# Side-chain changes in an antibody Fv against a Bradyrhizobium blue copper domain protein

The target is a blue (type 1) copper domain-containing protein from an unclassified Bradyrhizobium, and the sequence used may be just one domain of it. The binding site is almost all loop: an N-terminal stretch rich in alanine, threonine and proline, together with nearby segments from later in the chain.

Target sequence: MTANPGGAQATATPITRTFSRFTTVATAGDSAVLPNAGGSLQYTIKNAGSNSMNVFANPTASAPMSGILDSINGNSNTTPFALAAGKAVKFFCCAPGQWDTILSA

Starting Fv, heavy and light variable domains: VH: EVQLQQSGTVLARPGASVKMSCEASGYDLTDHYTHWLKKRPGQGLEWIGTIYPGIGFISYNQRFKGKAKLTAVTSTSTAYMELSSLTNEDSAVYYCTRFNNDDDDPGRFDYWGQGTTLTVSS VL: DIQMTQTTSSLSASLGDRVTISCRASQDIDKVLTWYQQKPDGTVKLLIYYTDILQSGVPSRFSGSGSGTDYSLTISNLEQEDVANYFCQQLYSSPFTFGGGTKLEIK

Co-folded model of the target and the binder:
Amino acid sequence: MTANPGGAQATATPITRTFSRFTTVATAGDSAVLPNAGGSLQYTIKNAGSNSMNVFANPTASAPMSGILDSINGNSNTTPFALAAGKAVKFFCCAPGQWDTILSA
Amino acid sequence: EVQLQQSGTVLARPGASVKMSCEASGYDLTDHYTHWLKKRPGQGLEWIGTIYPGIGFISYNQRFKGKAKLTAVTSTSTAYMELSSLTNEDSAVYYCTRFNNDDDDPGRFDYWGQGTTLTVSS
Amino acid sequence: DIQMTQTTSSLSASLGDRVTISCRASQDIDKVLTWYQQKPDGTVKLLIYYTDILQSGVPSRFSGSGSGTDYSLTISNLEQEDVANYFCQQLYSSPFTFGGGTKLEIK
Repeated sequence: MTANPGGAQATATPITRTFSRFTTVATAGDSAVLPNAGGSLQYTIKNAGSNSMNVFANPTASAPMSGILDSINGNSNTTPFALAAGKAVKFFCCAPGQWDTILSA
Repeated sequence: EVQLQQSGTVLARPGASVKMSCEASGYDLTDHYTHWLKKRPGQGLEWIGTIYPGIGFISYNQRFKGKAKLTAVTSTSTAYMELSSLTNEDSAVYYCTRFNNDDDDPGRFDYWGQGTTLTVSS
Repeated sequence: DIQMTQTTSSLSASLGDRVTISCRASQDIDKVLTWYQQKPDGTVKLLIYYTDILQSGVPSRFSGSGSGTDYSLTISNLEQEDVANYFCQQLYSSPFTFGGGTKLEIK
């Protein structure tokens, strides 16, 4: 998979599979985006590229009527998770709209 | 063959709402961003926002929050944009376009709808 | 917002000519720059993305170059079918913004 050049949230490479391996990260900050943080979802991402990539939360509220934007580790919706080259991360959702992470060594 | 077929010309009065459509064929609408753009005469295109149904993604240009509402019905392969509280400033041609990032190349808007003309007049 | 500027609003050239259309960004957009052709009937076609990658099915007489804030589209060996409006777009930062366009006419 390729992280998207420019690193914008609205054109970020979508995460659609439980396990994703990114082999192309042309520039630091190239982007991917998680699905809406609903239910008991988990996604694992390996950065097998040569640069750090940014993983964004989805800017859409997980509960349609709540208006609560998705977050990663309690950060704002627009704050990405920086996944260093060679690292892997698991995103997991224990509460609506809230991603937490387990990062590899 | 990939195609985006947009709904026909709309004539509307100020204060009304309009909902226009963008029907996708030749690919799965669920698996792509669909972006919406506005073109007024003598002006450059403006980005309105985007929807990716398969991951529940919707994002708006701040200038269009509250003006535009993006939805999709994946069973009919159709994306929709609703414009509310219409004014003369909403008179424009509106485009939908597919953002493709399925390959190892950088993402790009590779297929465009033909445009929907909206005229708002008293 | 990143402003995209095409200072030339129209160009006139002869068949077989080589023309260059310029696009400037208000900040560095790291080559995330796209070129489109809009025919008089309103249809829009992707020509070039990421500064210099030619879209499949686009004639090789179209090419792109640039970096930082300054980008250009070159059309070699102009043909009558090249009569169109050409506009750039940055895909670096939301909101994604467009140049005002350059209309190309054949003398």

Binder residues carry H: for the heavy chain or L: for the light chain, and target residues have no prefix. Numbering is sequential along each chain and follows no antibody scheme. All structures and outcomes here are computed predictions, not assay measurements.

In the starting model, the light chain and CDR-H3 meet N4 through T11, H:Y33 lies along A10 to A12, and CDR-H2 reaches P14, V33, P35 and N58 to T60. Each variant is made from, and compared with, the parent sequence, meaning the best design up to that point.

## H:G56A

Predicted binding by the H:G56A variant resembles that of the parent sequence. H:G56, in CDR-H2, hydrogen bonds to T60 through its backbone, and alanine does the same. The added methyl group appears to fit without contributing anything, and the change is not kept.

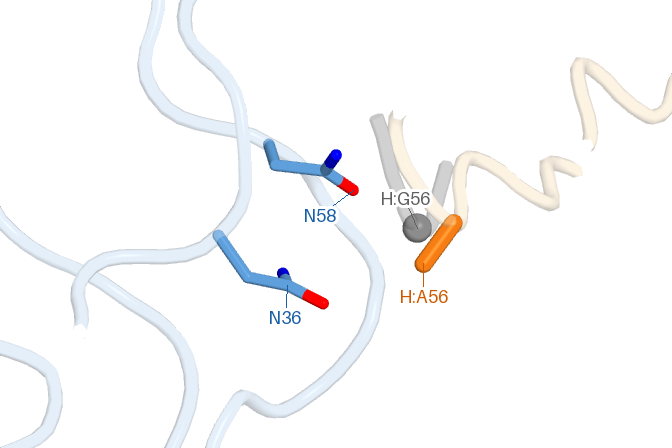
H:G56A near target N36 and N58, with the old side chain in gray, the new one in orange and target residues in blue. Here and below, any dashes link polar atoms that lie close in one sampled model; the discussion ignores those that don't recur across predictions.

## H:Y33I + H:D104S

Computationally, the binder carrying H:Y33I + H:D104S binds less well than the parent sequence, which stays in place. The variant cannot be reliably positioned on the target.

In the parent, H:Y33 of CDR-H1 lies against A10, T11 and A12 and hydrogen bonds to the A12 backbone, while H:D104 of CDR-H3 only grazes T2. Isoleucine has neither the flat ring nor the hydroxyl of tyrosine. That makes it the likelier cause, though the changes are not tested separately.

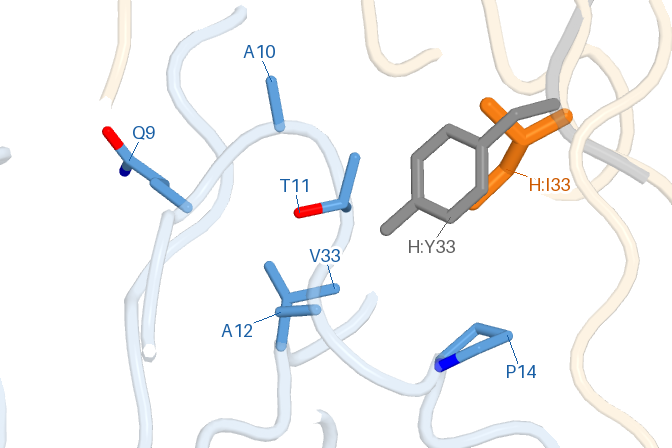
H:Y33I laid onto the parent's pose, with target Q9 to A12, P14 and V33.

## L:S94E

In comparison to the parent sequence, the binder carrying L:S94E shows a predicted gain in affinity. L:S94, in CDR-L3, makes only glancing contact with A8. Glutamate hydrogen bonds to the backbone of Q9 and A10 and rests against A10.

A loop with small side chains can leave its backbone NH groups exposed, and a carboxylate is a good acceptor for them. Glutamate probably succeeds by reaching groups that serine is too short to use. This variant becomes the parent sequence.

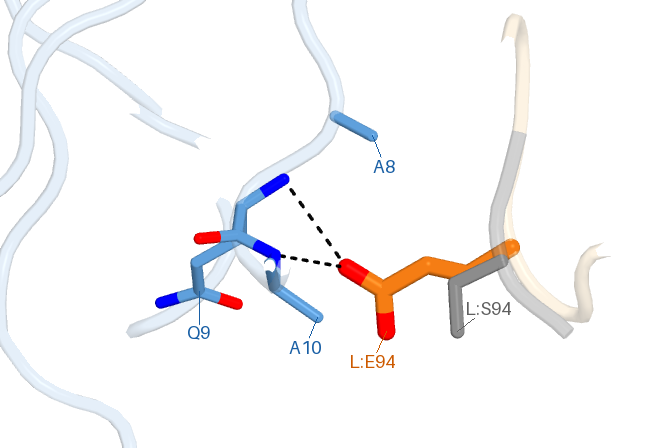
L:S94E beside target A8, Q9 and A10.

## H:G56L + L:E94Y

The H:G56L + L:E94Y variant shows much poorer predicted binding and is discarded. No dependable model of the complex emerges.

Tyrosine removes the carboxylate that bonds to the Q9 and A10 backbone and puts a bulky ring in its place. Leucine adds a branched, nonpolar group where H:G56 bonds to T60. Losing the glutamate plausibly matters, but the share due to leucine is unknown.

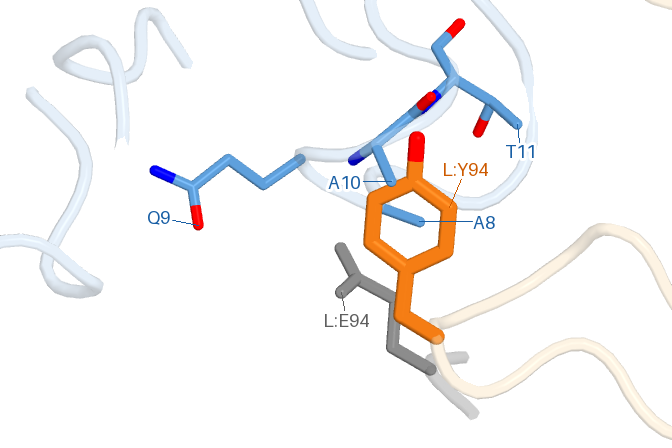
L:E94Y laid onto the parent's pose, with target A8 to T11.

## H:D105Y

Predicted binding, given H:D105Y, stays level. Aspartate and tyrosine alike only brush T2 from this CDR-H3 position. Trading a charge for an aromatic ring seems to matter little so far out on the rim, and the parent sequence is retained.

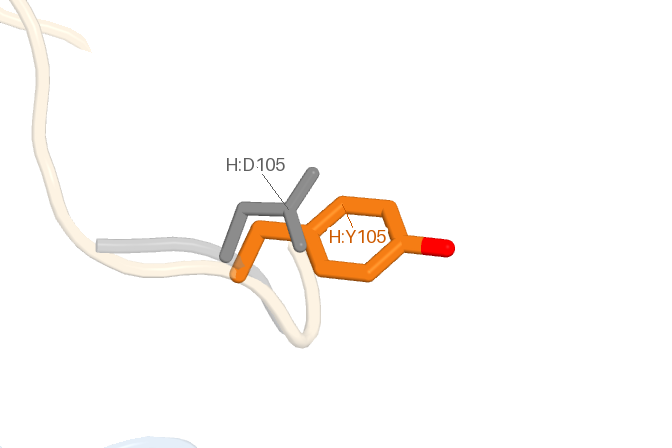
H:D105Y, with no target residue close enough to be drawn.

## H:P106A

Modelled binding by the H:P106A variant is about equal to that of the parent sequence. H:P106, in CDR-H3, sits against P5, and alanine preserves the contact. A small nonpolar side chain appears sufficient, even without proline's rigidity. The change is not carried forward.

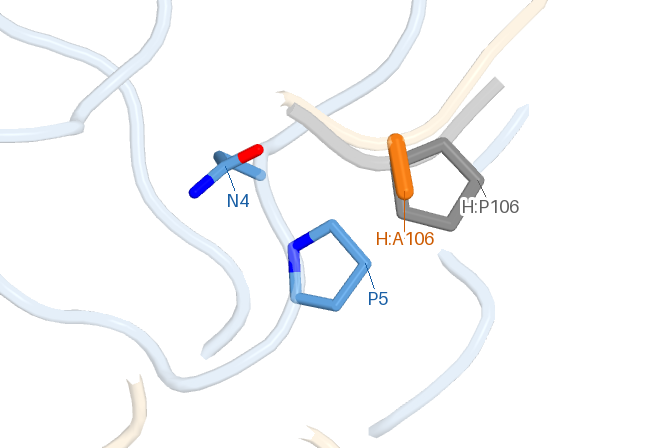
H:P106A next to target N4 and P5.

## H:G107H

Computationally, the binder carrying H:G107H compares unfavorably with the parent sequence and is set aside. The backbone hydrogen bond from this CDR-H3 position to N4 survives. Histidine adds packing against N4 and T13, and L:Y50 gains a hydrogen bond to T27.

These additions do not explain the loss. The loop may need glycine's conformational freedom, or the ring may crowd the target's N-terminal stretch.

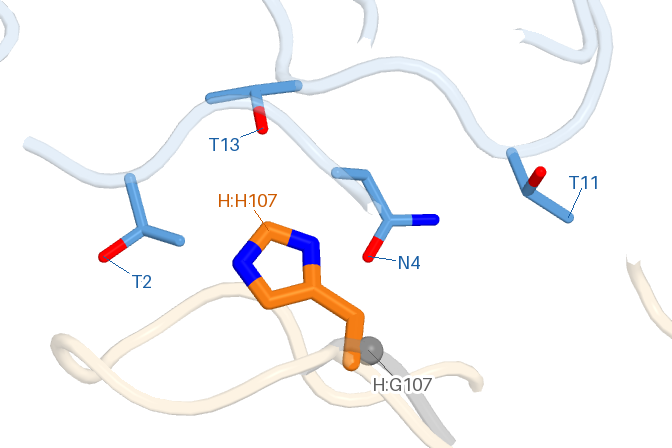
H:G107H among target T2, N4, T11 and T13.

## H:I58Y

Relative to the parent sequence, the binder carrying H:I58Y shows a predicted loss of affinity. Both residues hydrogen bond to T60 through their backbone, and tyrosine also leans on T60. Again the contacts give no clear cause, although β-branched isoleucine may better support the local shape of CDR-H2. H:I58 stays.

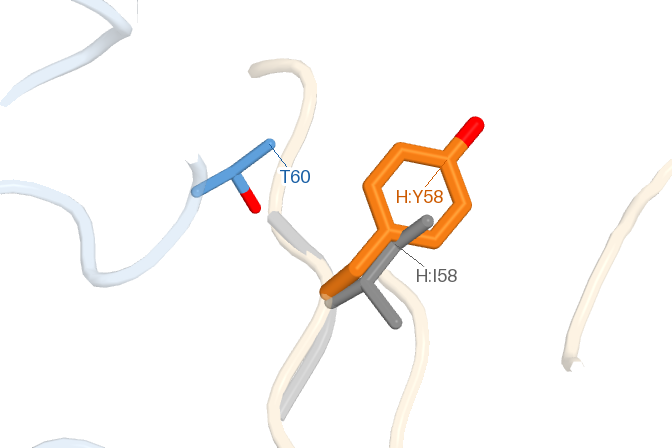
H:I58Y alongside target T60.

## L:Y92F + L:F96L

The L:Y92F + L:F96L variant shows poorer predicted binding, and neither CDR-L3 change is kept. Phenylalanine at L:92 maintains the packing on G6 and adds a backbone-to-backbone hydrogen bond with G7. L:F96 covers A8, A10 and T11, whereas leucine only skims A8 and T11.

New contacts from H:H35 to A10 and from L:E94 to A8 do not make up the difference. The lost ring at L:96 is the more plausible cause, since a broad flat surface suits such small target residues, but the pair does not isolate it.

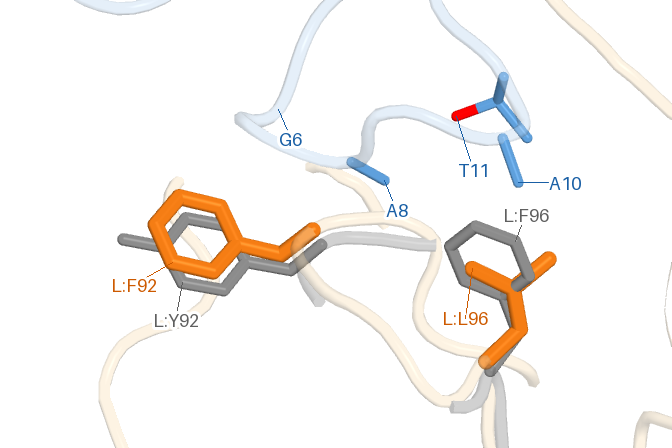
L:Y92F + L:F96L with target G6, A8, A10 and T11.

## H:G56D + L:L91T

Predicted binding, given H:G56D + L:L91T, rises, and this variant becomes the parent sequence. The backbone at H:56 keeps its hydrogen bond to T60 and now also bonds to N58. In CDR-L3, threonine makes the same faint contacts as L:L91 with P5, G6, A8 and T11.

Aspartate may settle CDR-H2 against this polar patch, or the smaller threonine may ease the fit of CDR-L3. Neither change can be credited alone.

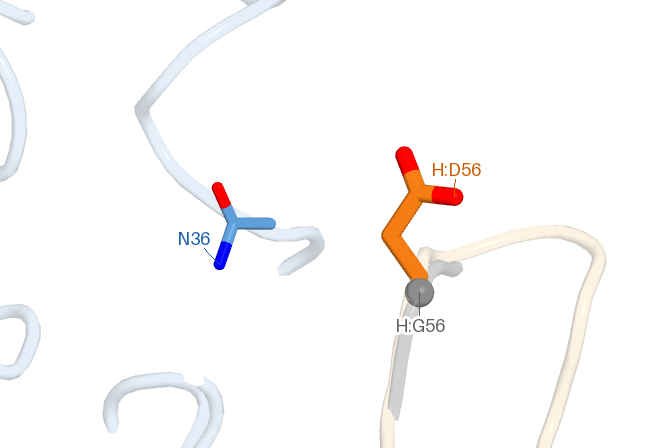
H:G56D near target N36.

## L:D30N + L:K31N

Predicted binding by the L:D30N + L:K31N variant matches that of the parent sequence. In CDR-L1, L:30 only just reaches T27 before and after, and L:31 has no lasting target contact in either form. Removing these opposite charges together appears to matter little at the periphery, and the changes are not kept.

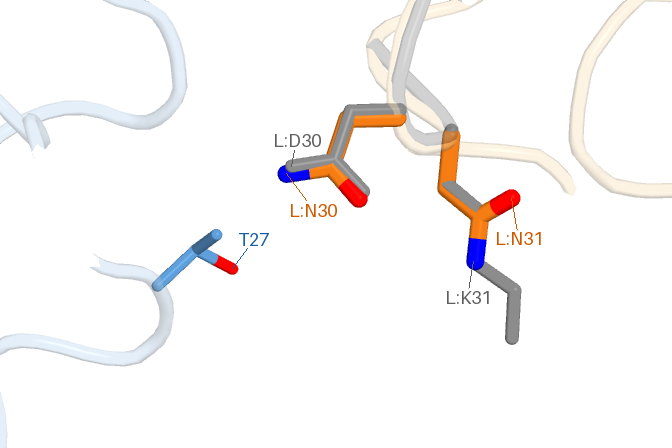
L:D30N + L:K31N with target T27.

## H:S59L + H:D104S

Computationally, the binder carrying H:S59L + H:D104S binds far less well than the parent sequence and is dropped. Its placement on the target is too uncertain to read contacts from.

In the parent, H:S59 of CDR-H2 lightly touches A10 and P59, so leucine may be too large for the space between them. H:D104 now has a backbone hydrogen bond to T2. Serine could in principle keep that bond, but might alter the loop's shape. Both variants containing H:D104S lose predicted binding, each with another change, so its own effect remains open.

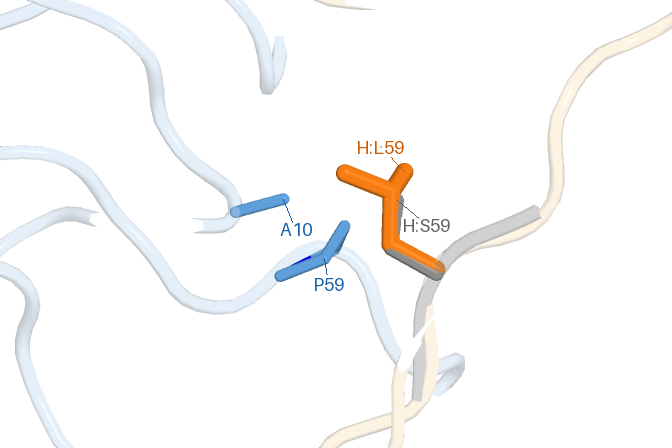
H:S59L laid onto the parent's pose, with target A10 and P59.

## H:D56E + L:Y50L

In comparison to the parent sequence, the binder carrying H:D56E + L:Y50L shows a gain in computed affinity and takes over as parent. Glutamate at H:56 keeps the backbone hydrogen bond to T60 but loses the one to N58. In CDR-L2, leucine packs against P5 as L:Y50 does.

The contacts do not account for the gain. Leucine may fit the nonpolar proline ring more snugly, or the longer acid may sit more comfortably. The N58 bond seen with H:D56 is evidently dispensable in this combination.

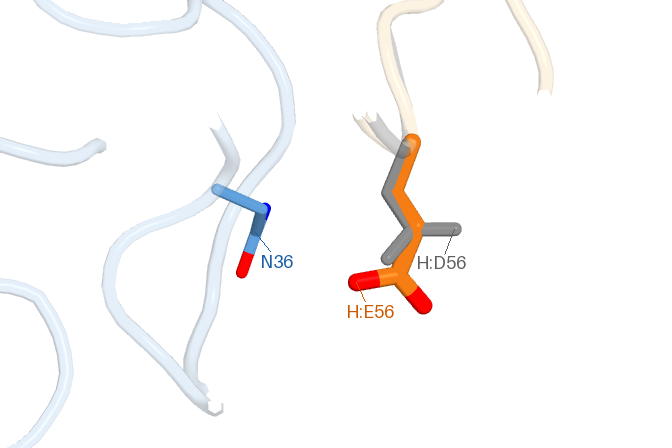
H:D56E near target N36.

## H:Y33H + H:F57N

The H:Y33H + H:F57N variant shows much poorer predicted binding, with no trustworthy bound arrangement, and is not kept.

In the parent, H:F57 of CDR-H2 spans Q9, A10, V33, N58 and P59, bridging separate segments of the target. Small, polar asparagine is unlikely to cover that surface. Histidine keeps a ring at H:33 but is shorter than tyrosine and may miss the A12 backbone. Either change, or both, could be responsible.

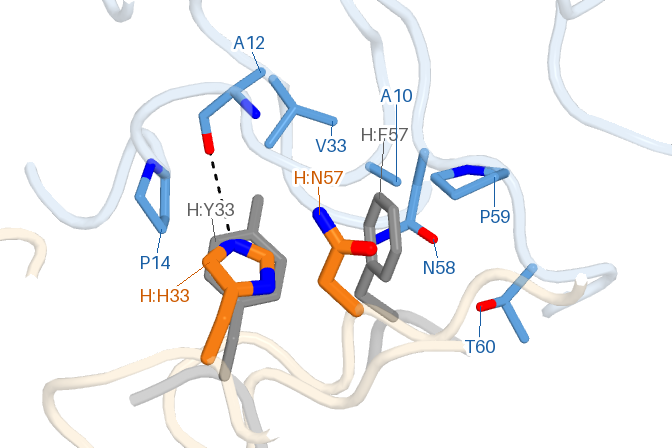
H:Y33H + H:F57N with target A10, A12, P14, V33 and N58 to T60.

## H:I55V

Predicted binding, given H:I55V, drops sharply, so the parent sequence stands. H:I55, in CDR-H2, packs against P14 and P35, while its backbone hydrogen bonds to N58 and to the N36 backbone. Valine keeps P14 and N58 but loses P35 and N36.

Elsewhere, H:N101 of CDR-H3 loses both its hydrogen bond to the T11 backbone and its packing on P14, while H:Y33 picks up contact with P14. Isoleucine's extra carbon seems to be needed to span the prolines, and removing it may shift the neighboring interface.

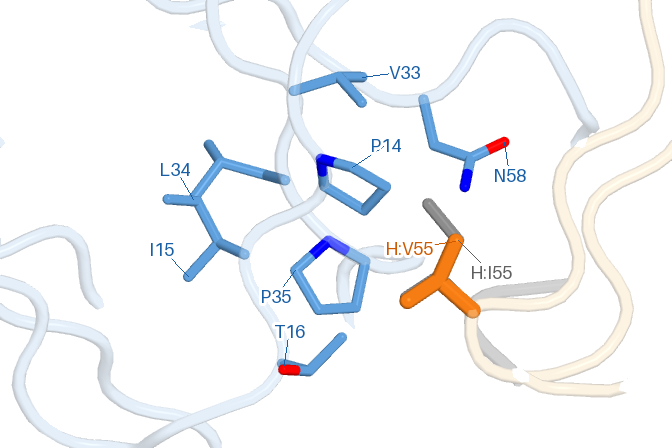
H:I55V among target P14 to T16, V33 to P35 and N58.

## The best design

The best design overall comes from the H:D56E + L:Y50L variant. It differs from the start by H:G56E + L:Y50L + L:L91T + L:S94E. Its predicted binding is far better than that of the starting Fv, and its interface is modelled with confidence.

Final sequence: VH: EVQLQQSGTVLARPGASVKMSCEASGYDLTDHYTHWLKKRPGQGLEWIGTIYPGIEFISYNQRFKGKAKLTAVTSTSTAYMELSSLTNEDSAVYYCTRFNNDDDDPGRFDYWGQGTTLTVSS VL: DIQMTQTTSSLSASLGDRVTISCRASQDIDKVLTWYQQKPDGTVKLLIYLTDILQSGVPSRFSGSGSGTDYSLTISNLEQEDVANYFCQQTYSEPFTFGGGTKLEIK

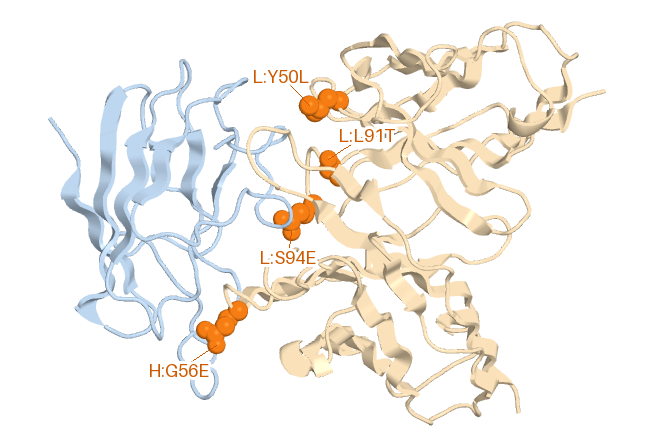
The whole final complex, with the target in pale blue, the binder in pale orange and side chains that differ from the start as orange spheres.

## What the predictions favor against this target

The predictions favor broad side chains over the small residues from A8 to A12, along with hydrogen bonds to the backbone there. H:Y33, H:W47, H:F99 and L:F96 supply aromatic cover, while H:Y33, H:N101 and L:E94 bond to the backbone. Glutamate at L:94 is the only gain traced to a single change.

The target's prolines are best met by nonpolar surfaces. Isoleucine at H:55 spans P14 and P35, H:Y52 also covers P14, and H:F57 joins Q9 and A10 to V33, N58 and P59. P5 is enclosed by L:V32, L:L50 and a small residue at H:106.

H:56 and H:58 hold T60 through their backbone. The predictions favor isoleucine at H:58 and, on evidence from paired changes only, an acid at H:56 and threonine at L:91. The peripheral positions H:105, L:30 and L:31 tolerate the changes tried but offer no gain.

The models argue against shortening H:I55 or placing a ring at H:58 or H:107, even where it adds contacts. With less certainty, because the changes come in pairs, they also argue against replacing H:Y33, H:F57, L:E94 or L:F96, against leucine at H:56 or H:59, and against serine at H:104.